The starting design was an antibody Fv modelled against a bacterial DUF2442 domain-containing protein.

Target sequence: MPRVVKVEPRADYCLYAKFSDGVEGEVDLSQRLFGPVFEPLREVSLFNQASIDEYGVICWPNGADLAPDALHAQLLAAVSVQR

Starting design: VH: QVQLVQSGAEVKKPGASVKVSCKASGYTFTDKAINWMRQAPGQGLEWMGWIIALIDKTTYADKFQGRVTFTLDTSISTAYMELSRLRSDDTAVYYCARKGDRQPSGGFAKWGQGTLVTVSS VL: DVVMTQSPLSLPVTLGQPASISCRSSQSLLDFLGRDRLHWYLQKPGQSPQLLIYLASNRAWGVPDRFSGSGSGTDFTLKISRVEAEDVGVYYCMQDFDYPITFGQGTKLEIK

Co-folded model of the target and the binder:
């Protein structure tokens, strides 16, 4: 299972992430912040509290998290397109 | 250890209001949403809404909009749910709950013991 | 609102036999990162609900491995491999994909 080793919140609800295998990039969450779990992240002070748990999962204090496998696959696809 | 302890049972007449408390312990109270549910006798669970102190945000289910108010007293780690203009069909057990701390996070892992509110003439 | 439909609503089971409960949602609960925002609870007689399964297939802390969850999108199943006496109660599915948070009607499990 891929592990996140670095996370940086960025402007406009973007998030930089880097995995232990070197896969990295920026993901735009601006169109995904809806529903009870993700909509609270539109408050920037909460969004900026993104951290990495002991399992290498990006998470927030309200209990939101990003599935590492899906995020890793998205970043891999984005790298392929950007070349 | 996370605990949510609710106030005791209440009997109310139609047209009155009720305020149920939910005292939290064992975690940083302001970080997690307190969700409110209710369960009429012999019926299923119904989400009423939630409140998060960290971002000063309150969300009510449409069904309860205009009759319910959620508040917090962070100095005593207590959430409150007030339901006004009570009707007999508001008779239910009312629960507070929050999500768990474990990753990945999902579902309500911590529940109060419930507060029976009976509305009768 | 997302409608959660459980079947069966009443489930008499012989002690030691398997049980299976279905939950269907009126829309997909699969979020953009591949998590199904579907959770299962057991409410034992006279108690508050307790979380059994979160995100479709993850057992909550302290839940025996005879409980398992499966499914994705709109169709989900809770299975108990061998029903024990303490499993009696009402089982609820819940979604937190979209506002408002909604529960299924419940499945009452009884020992026959």
């Amino acid at each position: 299972m891929p592990r996140v080793v670095k996370v940086e919140p960025r402007a406009d609800y973007c998030l930089y992430a880097k995995f232990s295998d070197g896969v990295e990039g920026e993901v735009d969450l601006s169109q995904r912040l809806f529903g009870p779990v993700f909509e609270p992240l539109r408050e920037v002070s909460l969004f900026n509290q993104a951290s990495i748990d002991e399992y290498g999962v990006i998470c927030w204090p309200n209990g939101a998290d990003l599935a590492p496998d899906a995020l890793h696959a998205q970043l891999l696809a984005a790298v392929s397109v950007q070349r | 250890q996370v605990q949510l302890v609710q106030s005791g049972a209440e009997v109310k007449k139609p047209g009155a209001s009720v305020k149920v408390s939910c005292k939290a312990s064992g975690y940083t109270f302001t970080d997690k949403a307190i969700n409110w549910m209710r369960q009429a006798p012999g019926q299923g669970l119904e989400w009423m809404g939630w409140i998060i102190a960290l971002i000063d945000k309150t969300t009510y289910a449409d069904k309860f909009q205009g009759r319910v108010t959620f508040t917090l007293d962070t100095s005593i780690s207590t959430a409150y749910m007030e339901l006004s203009r009570l009707r007999s069909d508001d008779t239910a057990v009312y629960y507070c709950a929050r999500k768990g701390d474990r990753q990945p996070s999902g579902g309500f892992a911590k529940w109060g013991q419930g507060t029976l509110v009976t509305v009768s003439s | 609102d997302v409608v959660m439909t459980q079947s069966p609503l009443s489930l008499p089971v012989t002690l030691g036999q398997p049980a299976s409960i279905s939950c269907r949602s009126s829309q997909s609960l699969l979020d953009f990162l591949g998590r199904d925002r579907l959770h299962w609870y057991l409410q034992k007689p006279g108690q508050s609900p307790q979380l059994l399964i979160y995100l479709a297939s993850n057992r909550a802390w302290g839940v025996p491995d005879r409980f398992s969850g499966s499914g994705s999108g709109t169709d989900f199943t809770l299975k108990i491999s061998r029903v024990e006496a303490e499993d009696v109660g009402v089982y609820y599915c819940m979604q937190d994909f979209d506002y408002p948070i909604t529960f299924g009607q419940g499945t009452k499990l009884e020992i026959k």

Residues are numbered sequentially along each chain. The light chain's CDR-L3 lay along the target's Phe34–Glu39 stretch, while CDR-L1 reached target Leu29, Arg32, Val37, Phe38 and Asp65–Ala67. The heavy chain's CDR-H2 covered target Pro40, Leu46 and Pro61, and CDR-H3 met target Asp53, Gly63 and Asp65. All structures, and all judgments of stronger, weaker or unchanged binding, were computed rather than measured.

The first design, light-chain F32E/Y99I, was predicted to bind far worse than the start. Phe32 had rested against target Leu29, Arg32 and Phe38, while Tyr99 had covered target Gly35 and Pro36 and hydrogen-bonded to Glu39. Losing both rings probably removed useful packing, but the variant could not be placed reliably, so its contacts were unknown.

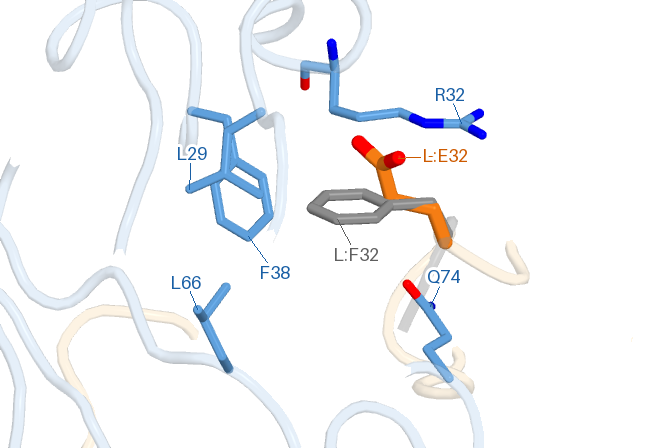
Light-chain F32E, overlaid on the earlier pose near target Leu29, Arg32 and Phe38, with the old side chain gray, the new orange and the target blue. The close-ups each come from a single predicted structure, whose polar contacts are dashed; the text counts only contacts that most of the models share.

Heavy-chain K32Q, in CDR-H1, was predicted to improve binding and became the current lead. Lysine's hydrogen bond to the target's Pro61 backbone gave way to glancing contact with Pro61 and Asn62. The benefit may have been indirect: light-chain Arg35 gained a hydrogen bond to the target's Asp65 backbone, and light-chain Asp96 settled against target Val37.

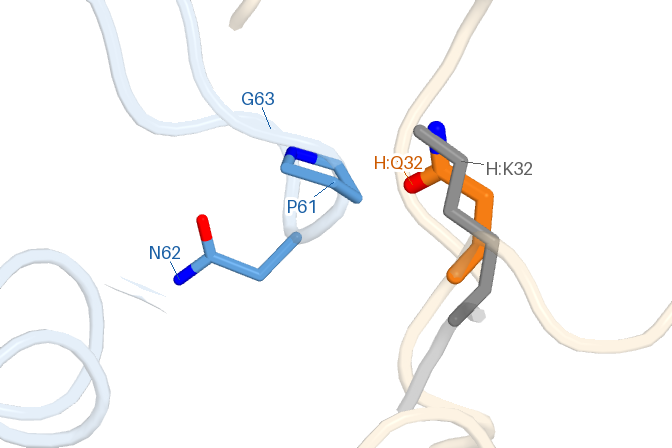
Heavy-chain K32Q beside target Pro61, Asn62 and Gly63.

Heavy-chain Q32Y with light-chain L33V came out behind in the prediction. The tyrosine only grazed target Pro61, and valine, like leucine, met target Leu66. Some packing appeared elsewhere, but light-chain Arg35 lost its bond to the target backbone. Neither replacement could be blamed alone.

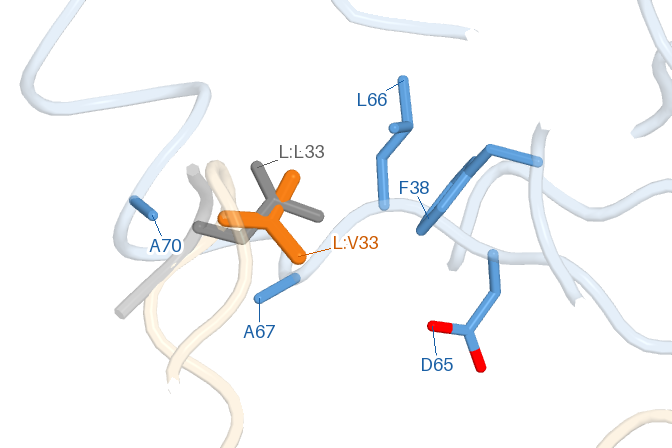
Light-chain L33V near target Leu66, Ala67 and Ala70.

Heavy-chain A33M/Q103Y was predicted to bind better, and both replacements joined the current lead. In CDR-H1, methionine reached target Pro40 and Asn62, where alanine had made no lasting contact. In CDR-H3, tyrosine exchanged glutamine's contact with target Asp53 for Met1, Val57, Asp65 and Pro68. Both larger side chains plausibly buried more surface, though their contributions were not separated.

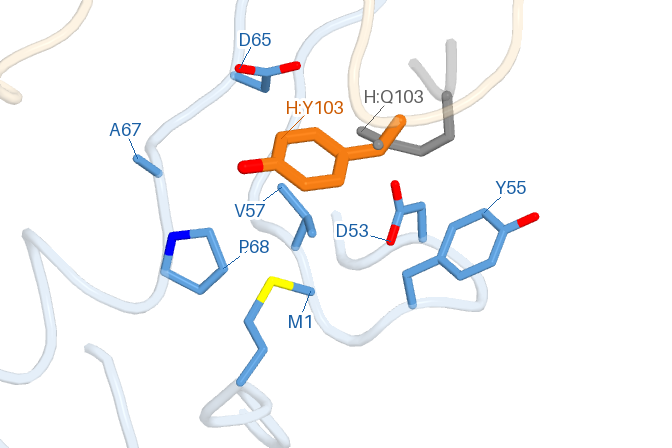
Heavy-chain Q103Y among target Met1, Asp53, Val57, Asp65 and Pro68.

Heavy-chain I55K/K99F left predicted binding about the same and was not kept. In CDR-H2, Ile55 had packed against target Glu43 and Leu46, whereas lysine merely brushed Glu43 and Ser45. In CDR-H3, Phe99 firmed up a faint contact with target Val37. Gains and losses may have cancelled.

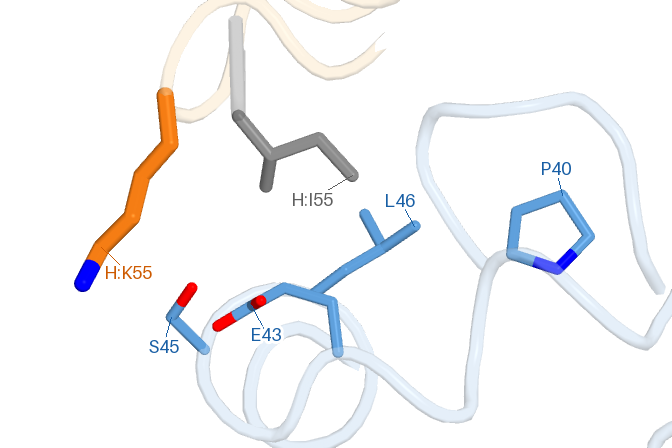
Heavy-chain I55K beside target Glu43, Ser45 and Leu46.

Pairing heavy-chain R102W with light-chain F32T was predicted to impair binding. Arg102 in CDR-H3 had formed a salt bridge with target Glu54 and a hydrogen bond to Tyr55; tryptophan found no stable partner. The small Thr32 gave up target Leu29 and Phe38 and scarcely reached Arg32. Either loss could have been responsible.

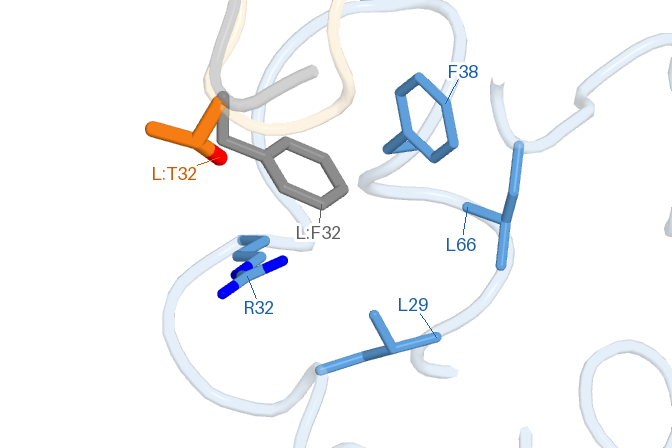
Light-chain F32T facing target Leu29, Arg32 and Phe38.

Light-chain F97E/I101S, in CDR-L3, was predicted to bind worse. Phe97 had leaned on target Phe34, and Ile101 on target Pro36, but the new residues only skimmed that loop. Polar side chains were probably poor partners for its nonpolar rings.

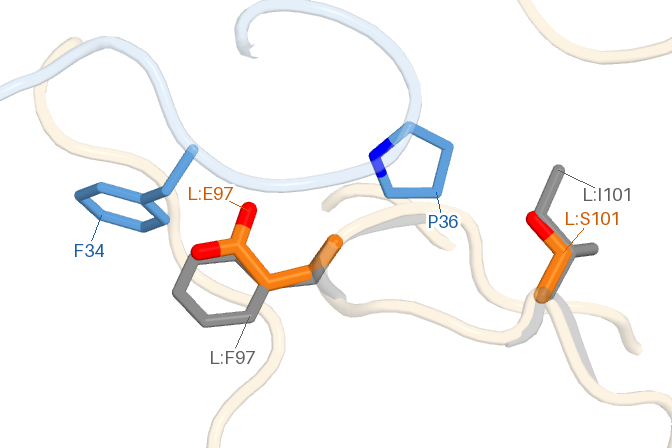
Light-chain F97E/I101S with target Phe34 and Pro36.

In CDR-L1, light-chain R35Y/R37K came out far behind in the prediction. Tyr35 still met target Ala67 but lacked arginine's salt bridge and backbone hydrogen bond to Asp65. Lys37 made only marginal contact with target Val37 and Phe38, where arginine had packed against Val37. A new hydrogen bond from heavy-chain Ser105 to target Asp65 evidently did not compensate.

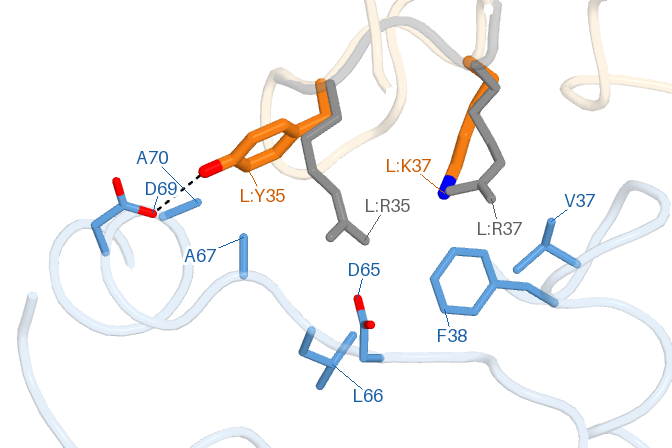
Light-chain R35Y/R37K near target Val37, Phe38, Asp65 and Ala67.

With light-chain R35L alone, predicted binding was essentially unchanged, and the current lead kept arginine. Leucine lost both bonds to target Asp65 and hardly reached Ala67, so the salt bridge appeared dispensable. The preceding setback therefore more likely arose from light-chain Lys37, the bulky Tyr35, or their combination.

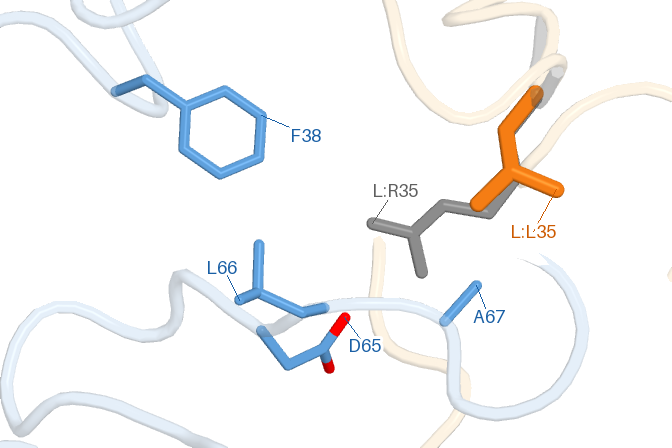
Light-chain R35L beside target Asp65 and Ala67.

Light-chain F97S/Y99H was predicted to bind far worse. Serine lost the contact with target Phe34, while histidine lacked tyrosine's hydrogen bond to target Glu39. Both only brushed target Gly35 and Pro36, suggesting that these smaller, more polar side chains left the loop poorly covered.

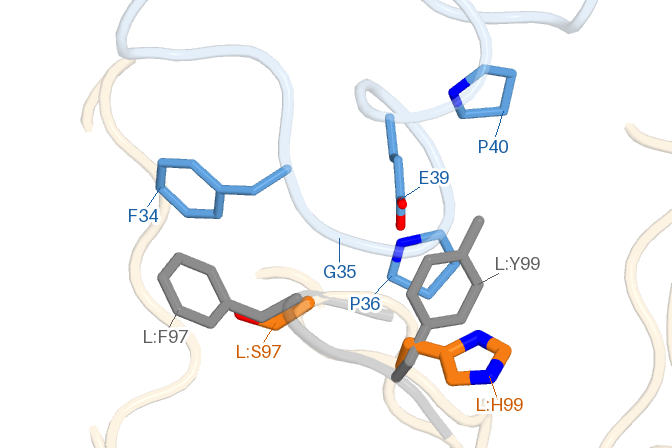
Light-chain F97S/Y99H along target Phe34, Gly35, Pro36 and Glu39.

Heavy-chain I52M with light-chain R37F came out ahead in the prediction and became the current lead. In CDR-H2, methionine traded isoleucine's contact with target Pro40 for Leu46 and Asn62. Phe37 retained target Val37 and added Phe38, which light-chain Phe32 released, while light-chain Asp96 gained target Pro36. A better hydrophobic fit at either replaced position could explain the result.

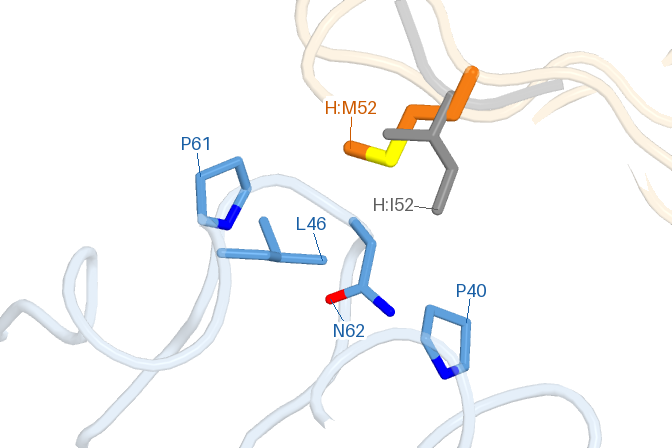
Heavy-chain I52M among target Pro40, Leu46, Pro61 and Asn62.

Light-chain F37Y/D96G was predicted to impair binding. Tyrosine kept target Val37 but lost Phe38, and glycine scarcely met target Pro36 and Val37, where aspartate had rested. Light-chain Arg35 also lost its backbone bond to target Asp65. The added hydroxyl, a looser CDR-L3 or both may have been responsible.

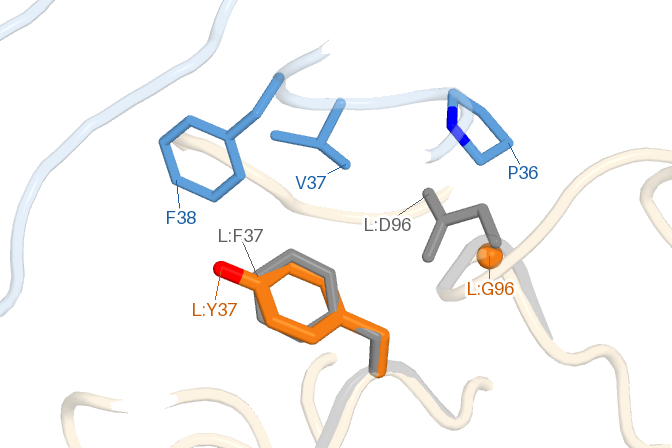
Light-chain F37Y/D96G near target Pro36, Val37 and Phe38.

Light-chain F97L came out about level in the prediction and was not adopted. Firm contact with target Phe34 became a light touch along Phe34–Pro36, and light-chain Asp96 lost target Pro36. An aromatic ring thus seemed unnecessary here, at least with a hydrophobic substitute.

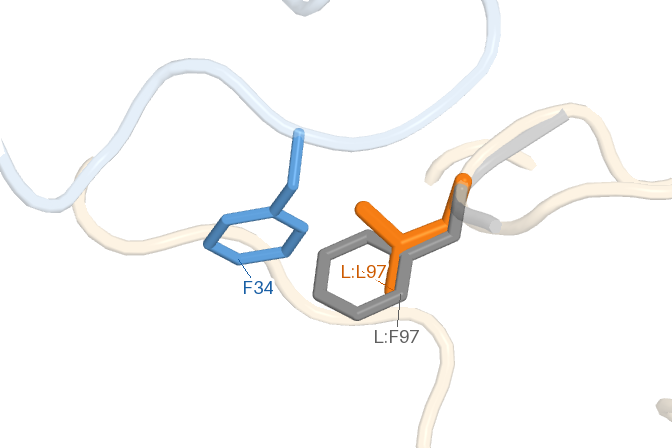
Light-chain F97L beside target Phe34.

Light-chain L33V, this time alone, was predicted to bind far worse. In the current lead, leucine spanned target Leu66, Ala67 and Ala70; valine reached only Leu66. The shorter, beta-branched side chain probably fitted this patch poorly, even though light-chain Phe32 picked up target Phe38 and Leu66.

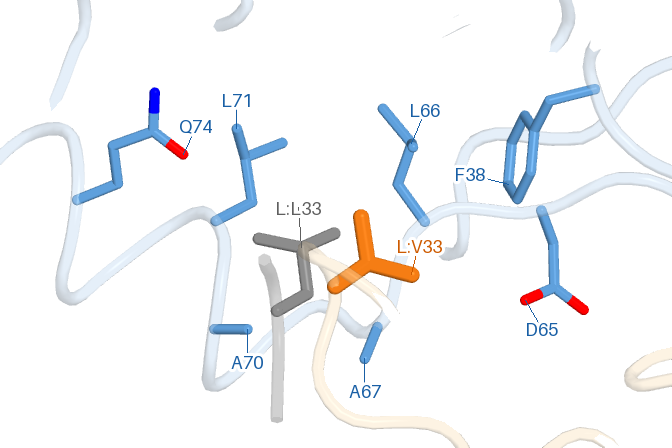
Light-chain L33V facing target Leu66, Ala67 and Ala70.

Light-chain Y99R came out far behind in the prediction. Arginine kept target Pro36 and replaced the hydrogen bond to Glu39 with a salt bridge, but lost the packing against Gly35 and Glu39. Pairing charges apparently could not substitute for tyrosine's fit.

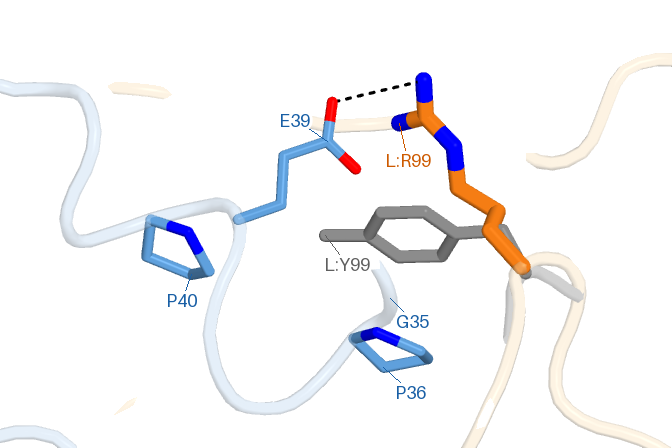
Light-chain Y99R beside target Gly35, Pro36 and Glu39.

Heavy-chain S105G with light-chain L33H was predicted to bind worse. Glycine preserved the backbone bond to target Gly63 but lost both hydrogen bonds to Asp65. Histidine kept leucine's partners, adding target Leu71 and a hydrogen bond to Gln74. The lost bonds, or the cost of burying a polar ring, may have outweighed those additions.

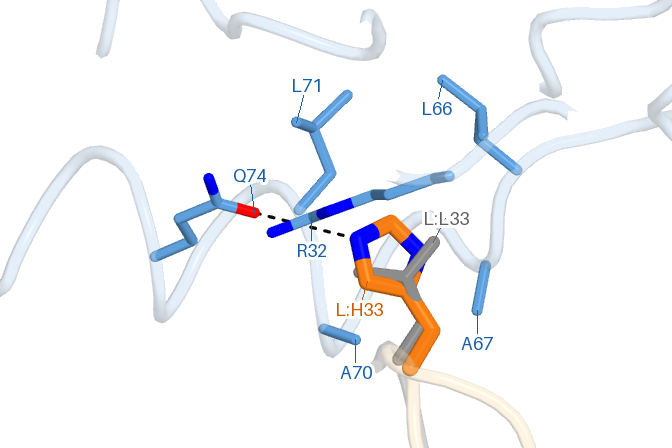
Light-chain L33H among target Leu66, Ala67, Ala70, Leu71 and Gln74.

Light-chain F37K was predicted to impair binding. Lysine only grazed target Val37 and Phe38, against which phenylalanine had sat firmly. This isolated replacement suggested that the patch preferred a nonpolar ring to a flexible, charged chain.

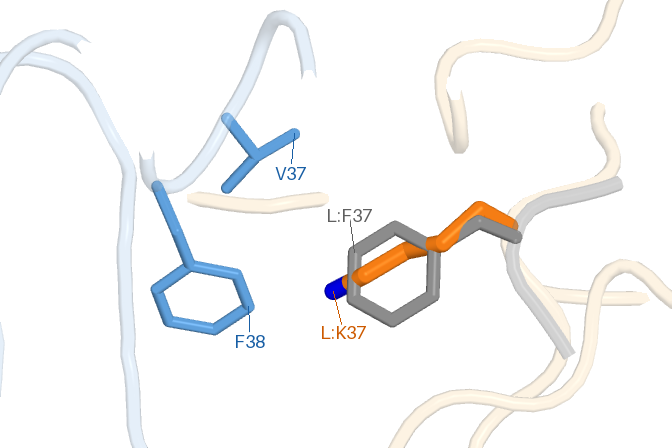
Light-chain F37K facing target Val37 and Phe38.

Light-chain L33V/Y99F was predicted to bind far worse. Valine held only target Ala67, while phenylalanine preserved tyrosine's packing without the hydrogen bond to target Glu39. Since L33V alone had already caused a large predicted loss, the value of the hydroxyl remained unresolved.

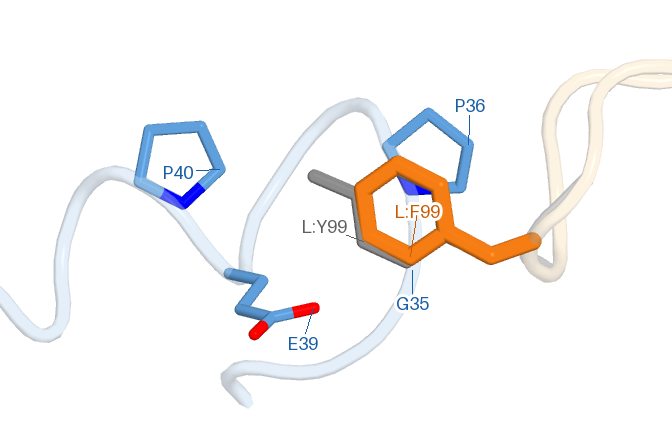
Light-chain Y99F beside target Gly35, Pro36 and Glu39.

The best design overall combined heavy-chain K32Q/A33M/I52M/Q103Y with light-chain R37F. It was predicted to bind far better than the start, with a confidently modelled interface.

Final design: VH: QVQLVQSGAEVKKPGASVKVSCKASGYTFTDQMINWMRQAPGQGLEWMGWIMALIDKTTYADKFQGRVTFTLDTSISTAYMELSRLRSDDTAVYYCARKGDRYPSGGFAKWGQGTLVTVSS VL: DVVMTQSPLSLPVTLGQPASISCRSSQSLLDFLGRDFLHWYLQKPGQSPQLLIYLASNRAWGVPDRFSGSGSGTDFTLKISRVEAEDVGVYYCMQDFDYPITFGQGTKLEIK

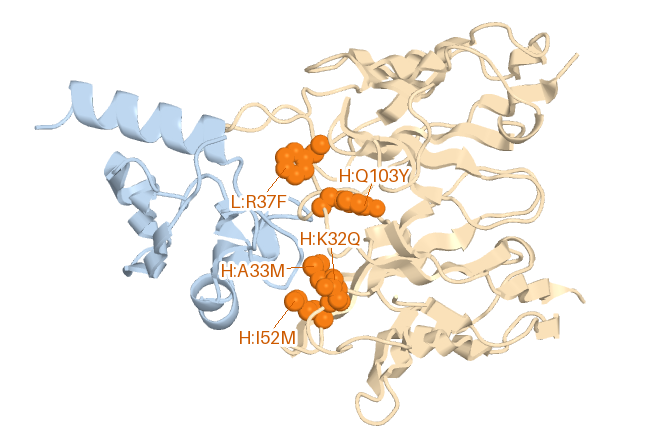
The final complex, with the target pale blue, the binder pale orange and the side chains that differ from the start as orange spheres.

Against this target, the predictions favored close, largely nonpolar coverage of its Phe34–Pro40 and Leu66–Ala70 stretches. The clearest preferences lay in the light chain: leucine at 33 against target Leu66, Ala67 and Ala70; phenylalanine at 37 against target Val37 and Phe38; and tyrosine at 99 across target Gly35, Pro36 and Glu39. Light-chain positions 35 and 97 tolerated leucine.

In the heavy chain, the predictions favored glutamine over lysine at 32 and, within paired replacements, methionines at 33 and 52 near target Asn62 and tyrosine at 103. Paired results also argued for keeping light-chain Phe32 and Ile101, and the polar bonds from heavy-chain Arg102 and Ser105 to target Glu54 and Asp65. The changes to avoid were shortening light-chain Leu33 and exchanging the light chain's interface rings for charged or small polar side chains, even where a new salt bridge formed.